# Reshaping a nanobody against ferrous iron transport protein A

The target is ferrous iron transport protein A from Vampirovibrio.

Target sequence: MQLLQADVGKTLFIRTIADPQAATAAIRLGISSGETVVLAAKVPGGPLVLQRGNVEIALGRDICKHIEVDAE

Starting nanobody, numbered sequentially along the chain: DVQLVESGGGSVQAGGSLRLSCAASGKIDINYYIGWFRQAPGKEREGVAAGSIKGGKSYYADSVKGRFTVSLDNAENTVYLQMNSLKPEDTALYYCAAFAPPDDDLDEYFMEIYWGQGTQVTVSS

This is the structural model for those sequences.
Amino acid sequence: MQLLQADVGKTLFIRTIADPQAATAAIRLGISSGETVVLAAKVPGGPLVLQRGNVEIALGRDICKHIEVDAE
Amino acid sequence: DVQLVESGGGSVQAGGSLRLSCAASGKIDINYYIGWFRQAPGKEREGVAAGSIKGGKSYYADSVKGRFTVSLDNAENTVYLQMNSLKPEDTALYYCAAFAPPDDDLDEYFMEIYWGQGTQVTVSS
């Protein structure tokens, strides 16, 4: 499913990041295919907050459209 | 660079109103999102309201639509959350947050997060 469709608090497995520029940027933040993250928060109409370990990462909605995940 | 200080929390009976304030110490850029979050003990952090500074648009979670209103005072560099018709389930620690694009070419993808300390809201039945 698209990341935007996931529920807050779910543990998510990152399947693909379809945009090459977004995928490259995501590697800088440790968010790549095969990683597991928690959807820690959604800003209504705004960015999504992912948690990987002790690090929180805010993603704009445009990159989120290119990210597919599996919920546990 | 941005520090956020919440105020206006407190205790109120169900059906009451509170107005939360979020004062920013740095200049809030036009491209920032300002959001309000809440978290009750043992629950997930919920984004309840947000405002886009540039567009003047406001967004709300379904659980608070029609009851909460977000607004911005540019002159005082302060964001407000007006909470009306409060319910016991609105009891939580309320945080404001600023989401800022970084200075690099990837700012539409990733944003910096500045969190406030939180202010407690307690709604008794």

Every structure and binding outcome here is computed, and none has been measured.

## Step 1: Tyr59Asn/Asp104Tyr/Tyr109Met/Phe110Tyr

The binder's Tyr59, in CDR2, rests on target Pro44 and Gly45. In CDR3, Asp104 grazes target Arg28, Tyr109 meets Ala22 and Ile63, and Phe110 fills a hydrophobic patch formed by Ala25, Ala26, Leu29, Ile57, Leu59 and Ile63.

Predicted verdict: neutral, so the starting nanobody remains the working design. Asn59 keeps the old contacts, Tyr104 finds no steady partner, Met109 shifts to target Gln21, and Tyr110 retains only Leu29. A new backbone hydrogen bond from binder Glu108 to target Gly60 may offset the lost packing.

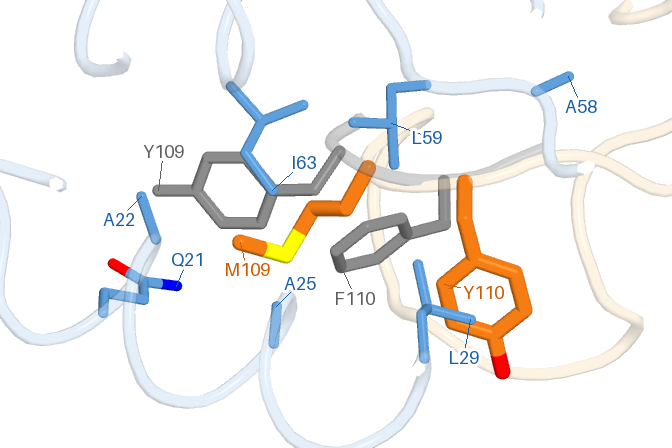
Tyr109Met/Phe110Tyr near target Gln21, Ala22, Leu29 and Ile63, with old side chains gray, new ones orange and target residues blue. Throughout, dashed lines are the polar contacts of just the one model drawn; the text goes by what most predictions agree on, which may be fewer bonds.

## Step 2: Tyr109Asn/Phe110Met

Both binder rings lie against helical parts of the target, and Tyr109 also makes a backbone hydrogen bond to target Gly60.

With these replacements, the complex is expected to be about as stable as before, and neither is kept. Asn109 preserves the bond and the Ile63 contact, while Met110 covers target Ala25, Ala26, Leu29 and Ile63. Flexible, nonpolar methionine seems a workable substitute for the ring.

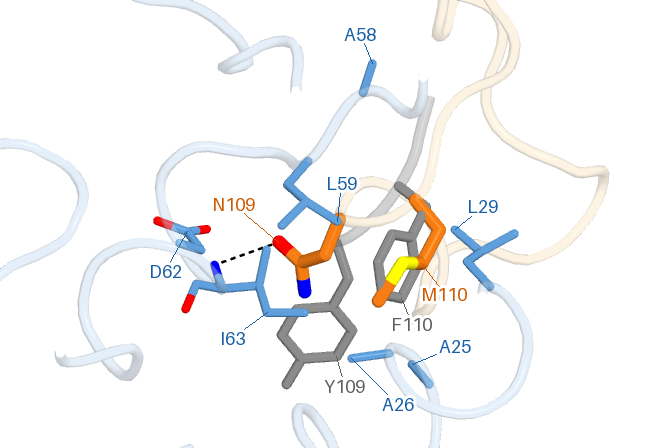
Tyr109Asn/Phe110Met beside target Ala25, Ala26, Leu29 and Ile63.

## Step 3: Phe99Tyr/Tyr109Gln

Binder Phe99, at the base of CDR3, sits on the target's strand residues Val43, Pro47, Val49 and Ala58. Tyr109 touches target Ala22 and Ile63.

Predicted affinity goes down, and the pair is dropped. The variant cannot be placed reliably on the target. Since position 109 has accepted other residues, suspicion falls on a hydroxyl at 99 facing a nonpolar surface.

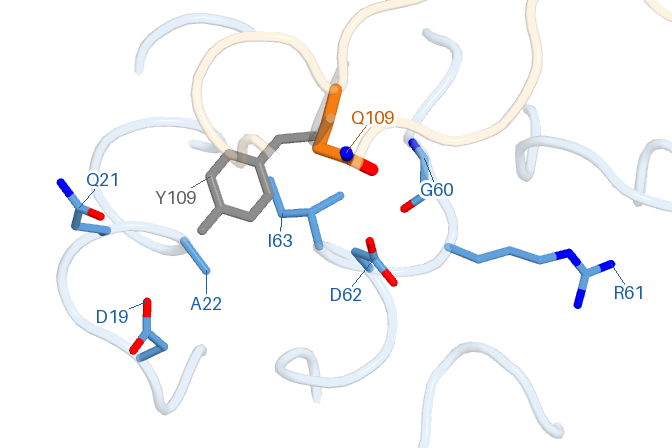
Tyr109Gln near target Gln21, Ala22, Gly60 and Ile63.

## Step 4: Tyr109Gly

This replacement alone removes the binder side chain that lies on target Ala22 and Ile63.

The computed verdict is neutral, leaving the working design unchanged. Gly109 only skims target Ala58, Leu59, Gly60 and Ile63, while binder Met111 gains packing against Ala58. The tyrosine ring is apparently dispensable despite its contacts.

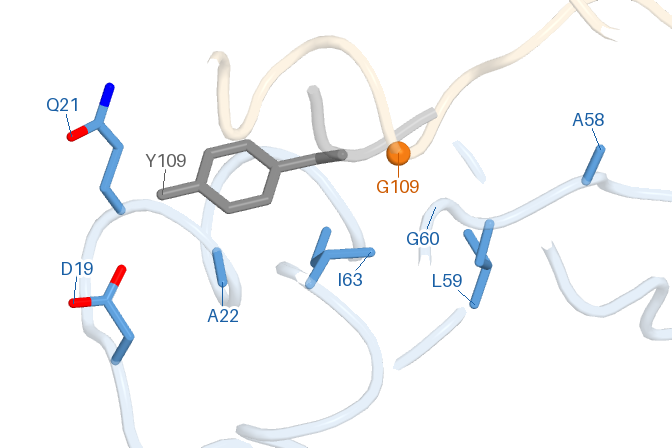
Tyr109Gly near target Ala22, Ala58, Gly60 and Ile63.

## Step 5: Phe99Thr/Phe110Trp

Binder Phe99 covers the target strands around Val43 and Val49, and Phe110 occupies the patch around Leu29.

Assuming the binder acquires both replacements, the complex is predicted to be less stable, so they are discarded. No dependable binding mode emerges. Threonine may be too small and polar for its site, or tryptophan too bulky for its own.

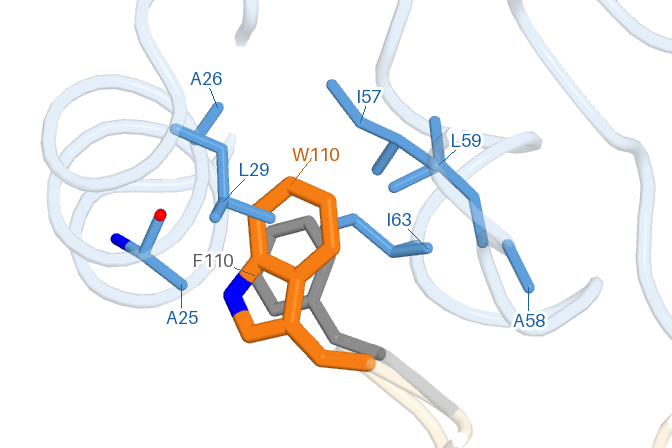
Phe110Trp with target Ala25, Leu29, Leu59 and Ile63.

## Step 6: Phe99Tyr/Asp104Phe/Phe110Val/Ile113Asn

Alongside the two binder phenylalanines and Asp104, which brushes target Arg28, this step alters CDR3's Ile113, lying across target Val49, Glu56 and Ala58.

Predicted affinity falls steeply, and the set is rejected. The binder's placement becomes uncertain. Shrinking or adding polarity to several hydrophobic contacts at once plausibly costs too much packing, though no single replacement can be blamed.

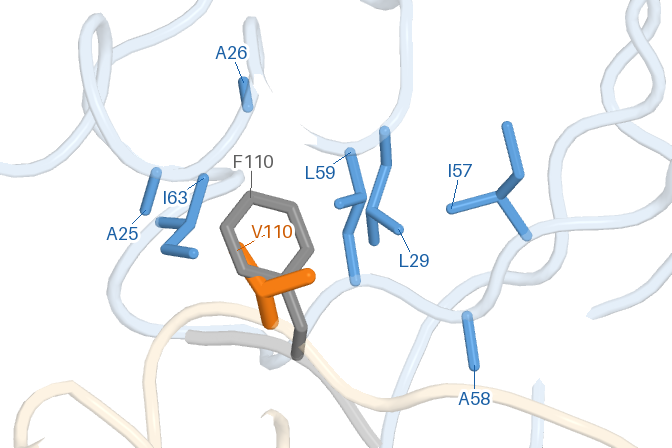
Phe110Val with target Ala26, Leu29, Ile57 and Leu59.

## Step 7: Pro102Ile/Ile113Thr

In the binder's CDR3, Pro102 has no lasting target contact, while Ile113 puts a hydrocarbon side chain against target Val49, Ala58 and the charged Glu56.

Predicted verdict: a gain, and this becomes the working design. Ile102 reaches target Ile57. Thr113 still packs against Val49 and Glu56 and now hydrogen-bonds to the latter. Binder Phe37 picks up target Lys42, although binder Arg45 loses its salt bridge to Glu56 and Phe99 leaves Ala58. The new hydrophobic contact, threonine's fit to a partly polar site, or both could account for the gain.

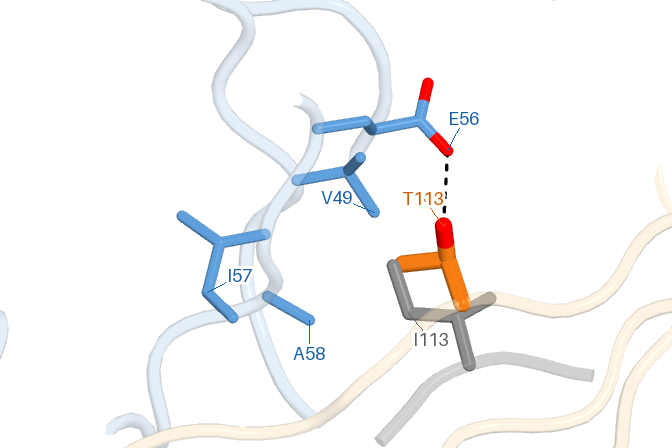
Ile113Thr beside target Val49, Glu56 and Ala58.

## Step 8: Tyr109Phe/Thr113Arg

Binder Tyr109 contacts target Ala22, Gly60 and Ile63, and Thr113 holds target Glu56 beside Val49.

With this pair, the complex is expected to be less stable, and the working design stands. The model settles on no trustworthy arrangement. Given the tolerance of position 109, arginine is the likelier cause: its charge complements Glu56, but its length may not fit.

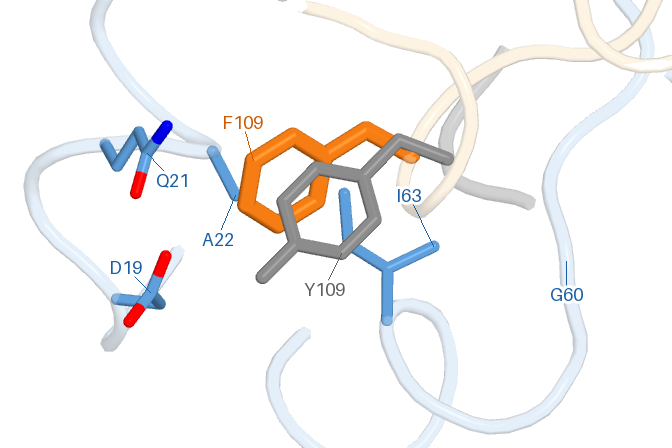
Tyr109Phe near target Gln21, Ala22 and Ile63.

## Step 9: Phe99Val/Met111Val

Binder Phe99 touches target Val43, Pro47 and Val49. Met111, also in CDR3, lies on target Pro47 and Ala58 and forms a backbone hydrogen bond with Ala58.

Predicted affinity drops sharply, so neither replacement stays. The docking is too uncertain to read contacts from. Valine is hydrophobic but short, and two such truncations may leave the target's strands poorly covered.

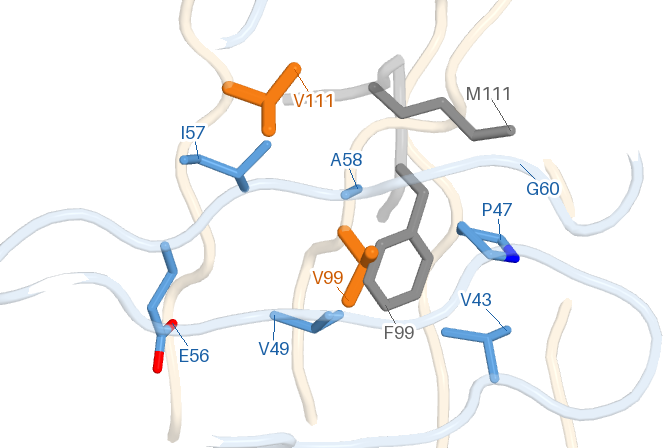
Phe99Val/Met111Val with target Val43, Pro47, Val49 and Ala58.

## Step 10: Ala50Asp/Phe99Leu/Phe110Tyr/Thr113Tyr

Binder Ala50, in CDR2, touches Pro44 in a target loop. Phe99 and Phe110 cover their hydrophobic sites, and Thr113 bonds to target Glu56.

The computed verdict is a large loss, and the set is abandoned. No convincing complex forms in the model. A charge against proline, a missing ring at 99 and crowding at 113 are all possible causes.

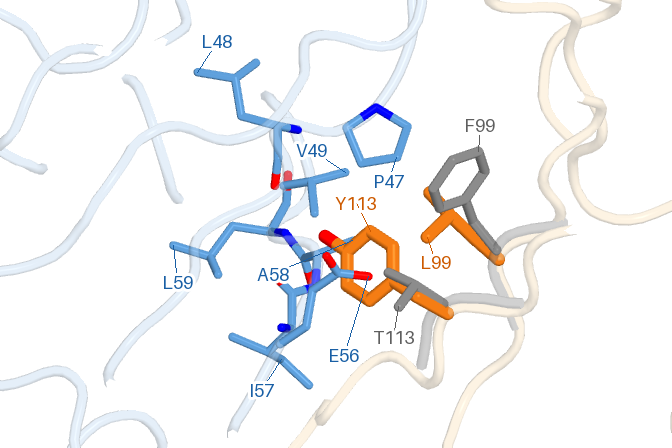
Phe99Leu/Thr113Tyr, superimposed on the earlier design's pose, with target Pro47, Val49, Glu56 and Ala58.

## Step 11: Met111Tyr

Binder Met111 rests on target Pro47 and Ala58, its backbone bonded to Ala58.

Assuming the binder acquires Met111Tyr, the complex is predicted to be much more stable, and the replacement joins the working design. Tyr111 keeps those contacts and extends to target Gly60, while binder Phe99 gives up Pro47. Aromatic rings stack well on proline, and a broad, rigid ring probably covers this surface better than methionine.

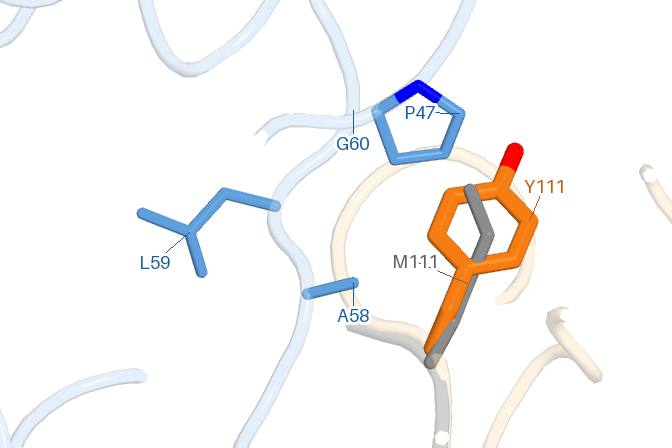
Met111Tyr against target Pro47, Ala58 and Gly60.

## Step 12: Tyr111Gly

This removes the binder ring spanning target Pro47, Ala58 and Gly60.

Predicted affinity goes down greatly, so tyrosine stays. Gly111 loses the backbone bond to Ala58 and merely grazes target Leu29 and Glu56. The interface rearranges: binder Phe37, Ala50 and Ile102 lose contacts, which new ones from Arg45, Phe99 and Glu108 do not make up for. The ring appears to help hold the binder in position.

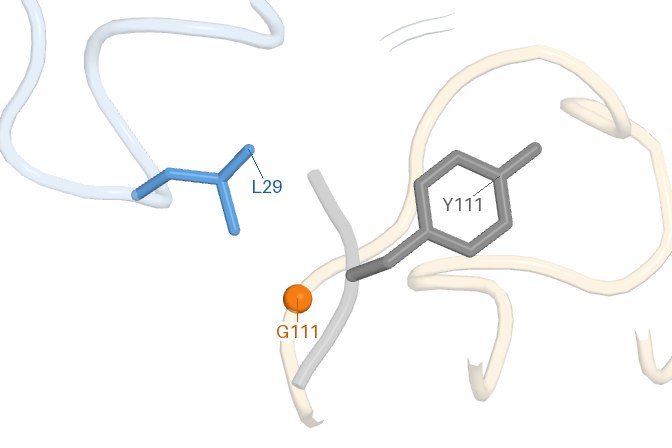
Tyr111Gly near target Leu29, with the old binder superimposed on the new pose.

## Step 13: Tyr111Phe

Here binder residue 111 keeps its ring, which lies on target Pro47, Ala58 and Gly60, but sheds the hydroxyl.

Predicted verdict: neutral, and the working design retains Tyr111. Phenylalanine reproduces the packing and the backbone bond, though binder Leu106 slips off target Ala25. The benefit thus seems to come from the ring, with little owed to the hydroxyl.

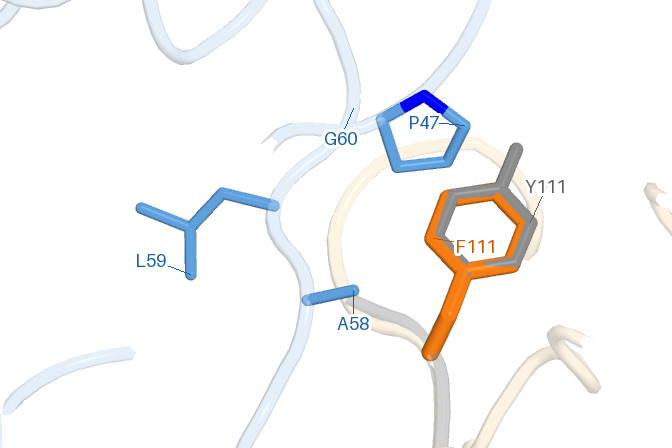
Tyr111Phe against target Pro47, Ala58 and Gly60.

## Step 14: Tyr33Glu/Phe110His

Binder Tyr33, in CDR1, lies on target Gly46 and Pro47, and Phe110 fills the patch around target Leu29.

With both replaced, the complex is expected to be far less stable, and the pair is set aside. Glu33 hardly reaches its old partners, and His110 keeps only Leu29. Binder Ile102 loses target Ile57 and Thr113 loses Glu56, while Phe99, Leu106 and Tyr109 gain contacts. Polar groups probably suit these nonpolar sites poorly. Yet Tyr110 lost the same packing in the neutral step 1, so that loss alone is an incomplete explanation.

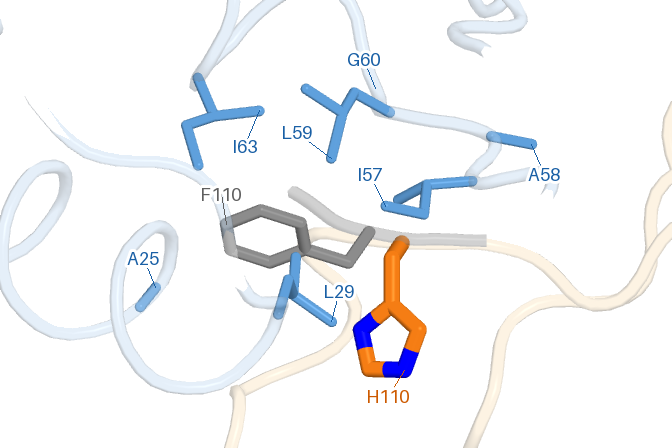
Phe110His with target Ala25, Leu29, Leu59 and Ile63.

## Step 15: Leu106Lys/Thr113Asn

Binder Leu106, in CDR3, touches Ala25 on a target helix. Thr113 both packs against target Val49 and Glu56 and bonds to Glu56.

Predicted affinity goes down, and the working design is unchanged. Lys106 has no steady partner, and Asn113 keeps the hydrogen bond without the packing. Binder Ile102 loses target Ile57 and Trp115 loses its bond to Glu56, although Arg45 regains its salt bridge and Phe99 regains Ala58. Reduced nonpolar contact is a plausible cause.

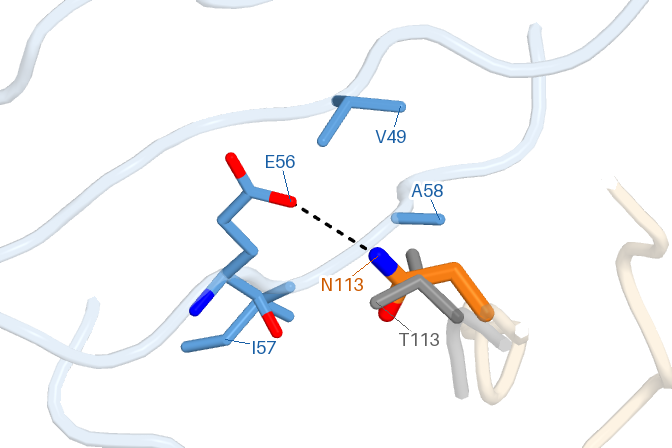
Thr113Asn beside target Val49, Glu56 and Ala58.

## Step 16: Tyr33Ile/Gly35Ala/Glu108Asn/Tyr109Gly

In the binder's CDR1, Tyr33 covers target Gly46 and Pro47, and Gly35 makes no steady contact. In CDR3, Glu108 sits near the like-charged target Asp62, and Tyr109 meets Ala22, Gly60 and Ile63.

The computed verdict is a gain, and all four enter the working design. Ile33 packs against target Pro47, Ala35 brushes Val43, Asn108 brushes Ile63, and Gly109 keeps the backbone bond to Gly60. Binder Phe99 recovers Pro47 and Ala58, while Tyr111 leaves Gly60. Relief of charge repulsion may contribute, but only Tyr109Gly has been tried alone, and it was neutral in an earlier background.

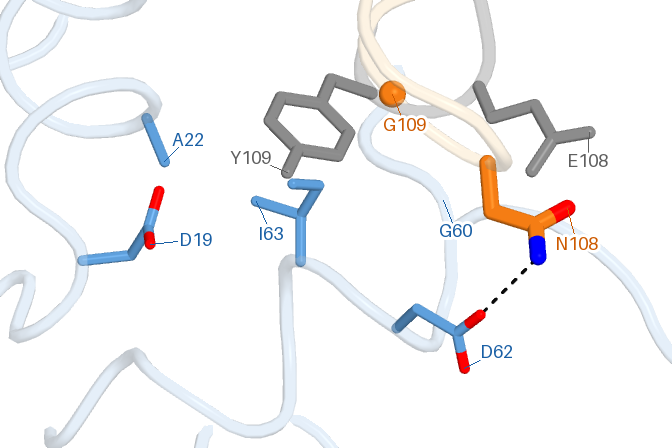
Glu108Asn/Tyr109Gly near target Ala22, Gly60, Asp62 and Ile63.

## What this target wants

The best design comes from step 16, carries Tyr33Ile/Gly35Ala/Pro102Ile/Glu108Asn/Tyr109Gly/Met111Tyr/Ile113Thr, and is predicted to bind far better than the start, with a confidently modelled interface.

Final sequence: DVQLVESGGGSVQAGGSLRLSCAASGKIDINYIIAWFRQAPGKEREGVAAGSIKGGKSYYADSVKGRFTVSLDNAENTVYLQMNSLKPEDTALYYCAAFAPIDDDLDNGFYETYWGQGTQVTVSS

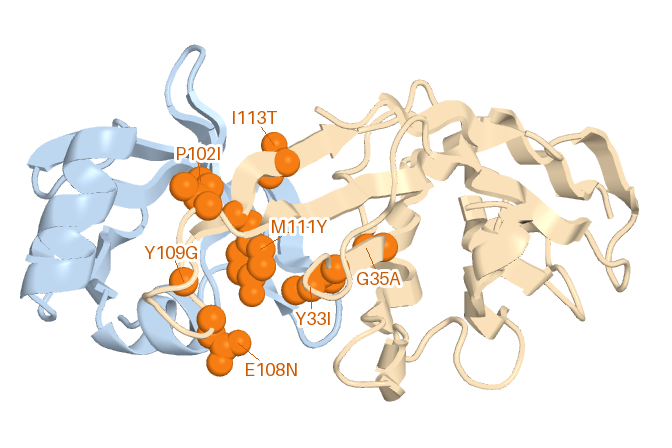
The whole final complex, with the target pale blue, the binder pale orange and side chains that differ from the start as orange spheres.

The predictions favor a largely hydrophobic CDR3 whose backbone bonds to target Ala58 and Gly60. The clearest preference is for tyrosine or phenylalanine at binder position 111, over target Pro47 and Ala58. Phe99 is best retained on the neighboring strand surface: every variant replacing it fares worse, though always with other replacements present. Position 110 suits phenylalanine, or possibly methionine, against the patch around target Leu29. Position 109 needs no side chain.

At binder position 113, the models favor small threonine, which both packs against and bonds to target Glu56, together with Ile102 on target Ile57. Framework Trp115 also bonds to Glu56, while binder Ile33, Phe37, Ala50 and Tyr59 cover the target stretch from Ala41 to Pro47.

The predictions argue against stripping the side chain from binder position 111. More tentatively, because the evidence comes from combined replacements, they disfavor bulky residues at 113, charges at 33, 50 and 106, and an acidic residue at 108 beside target Asp62.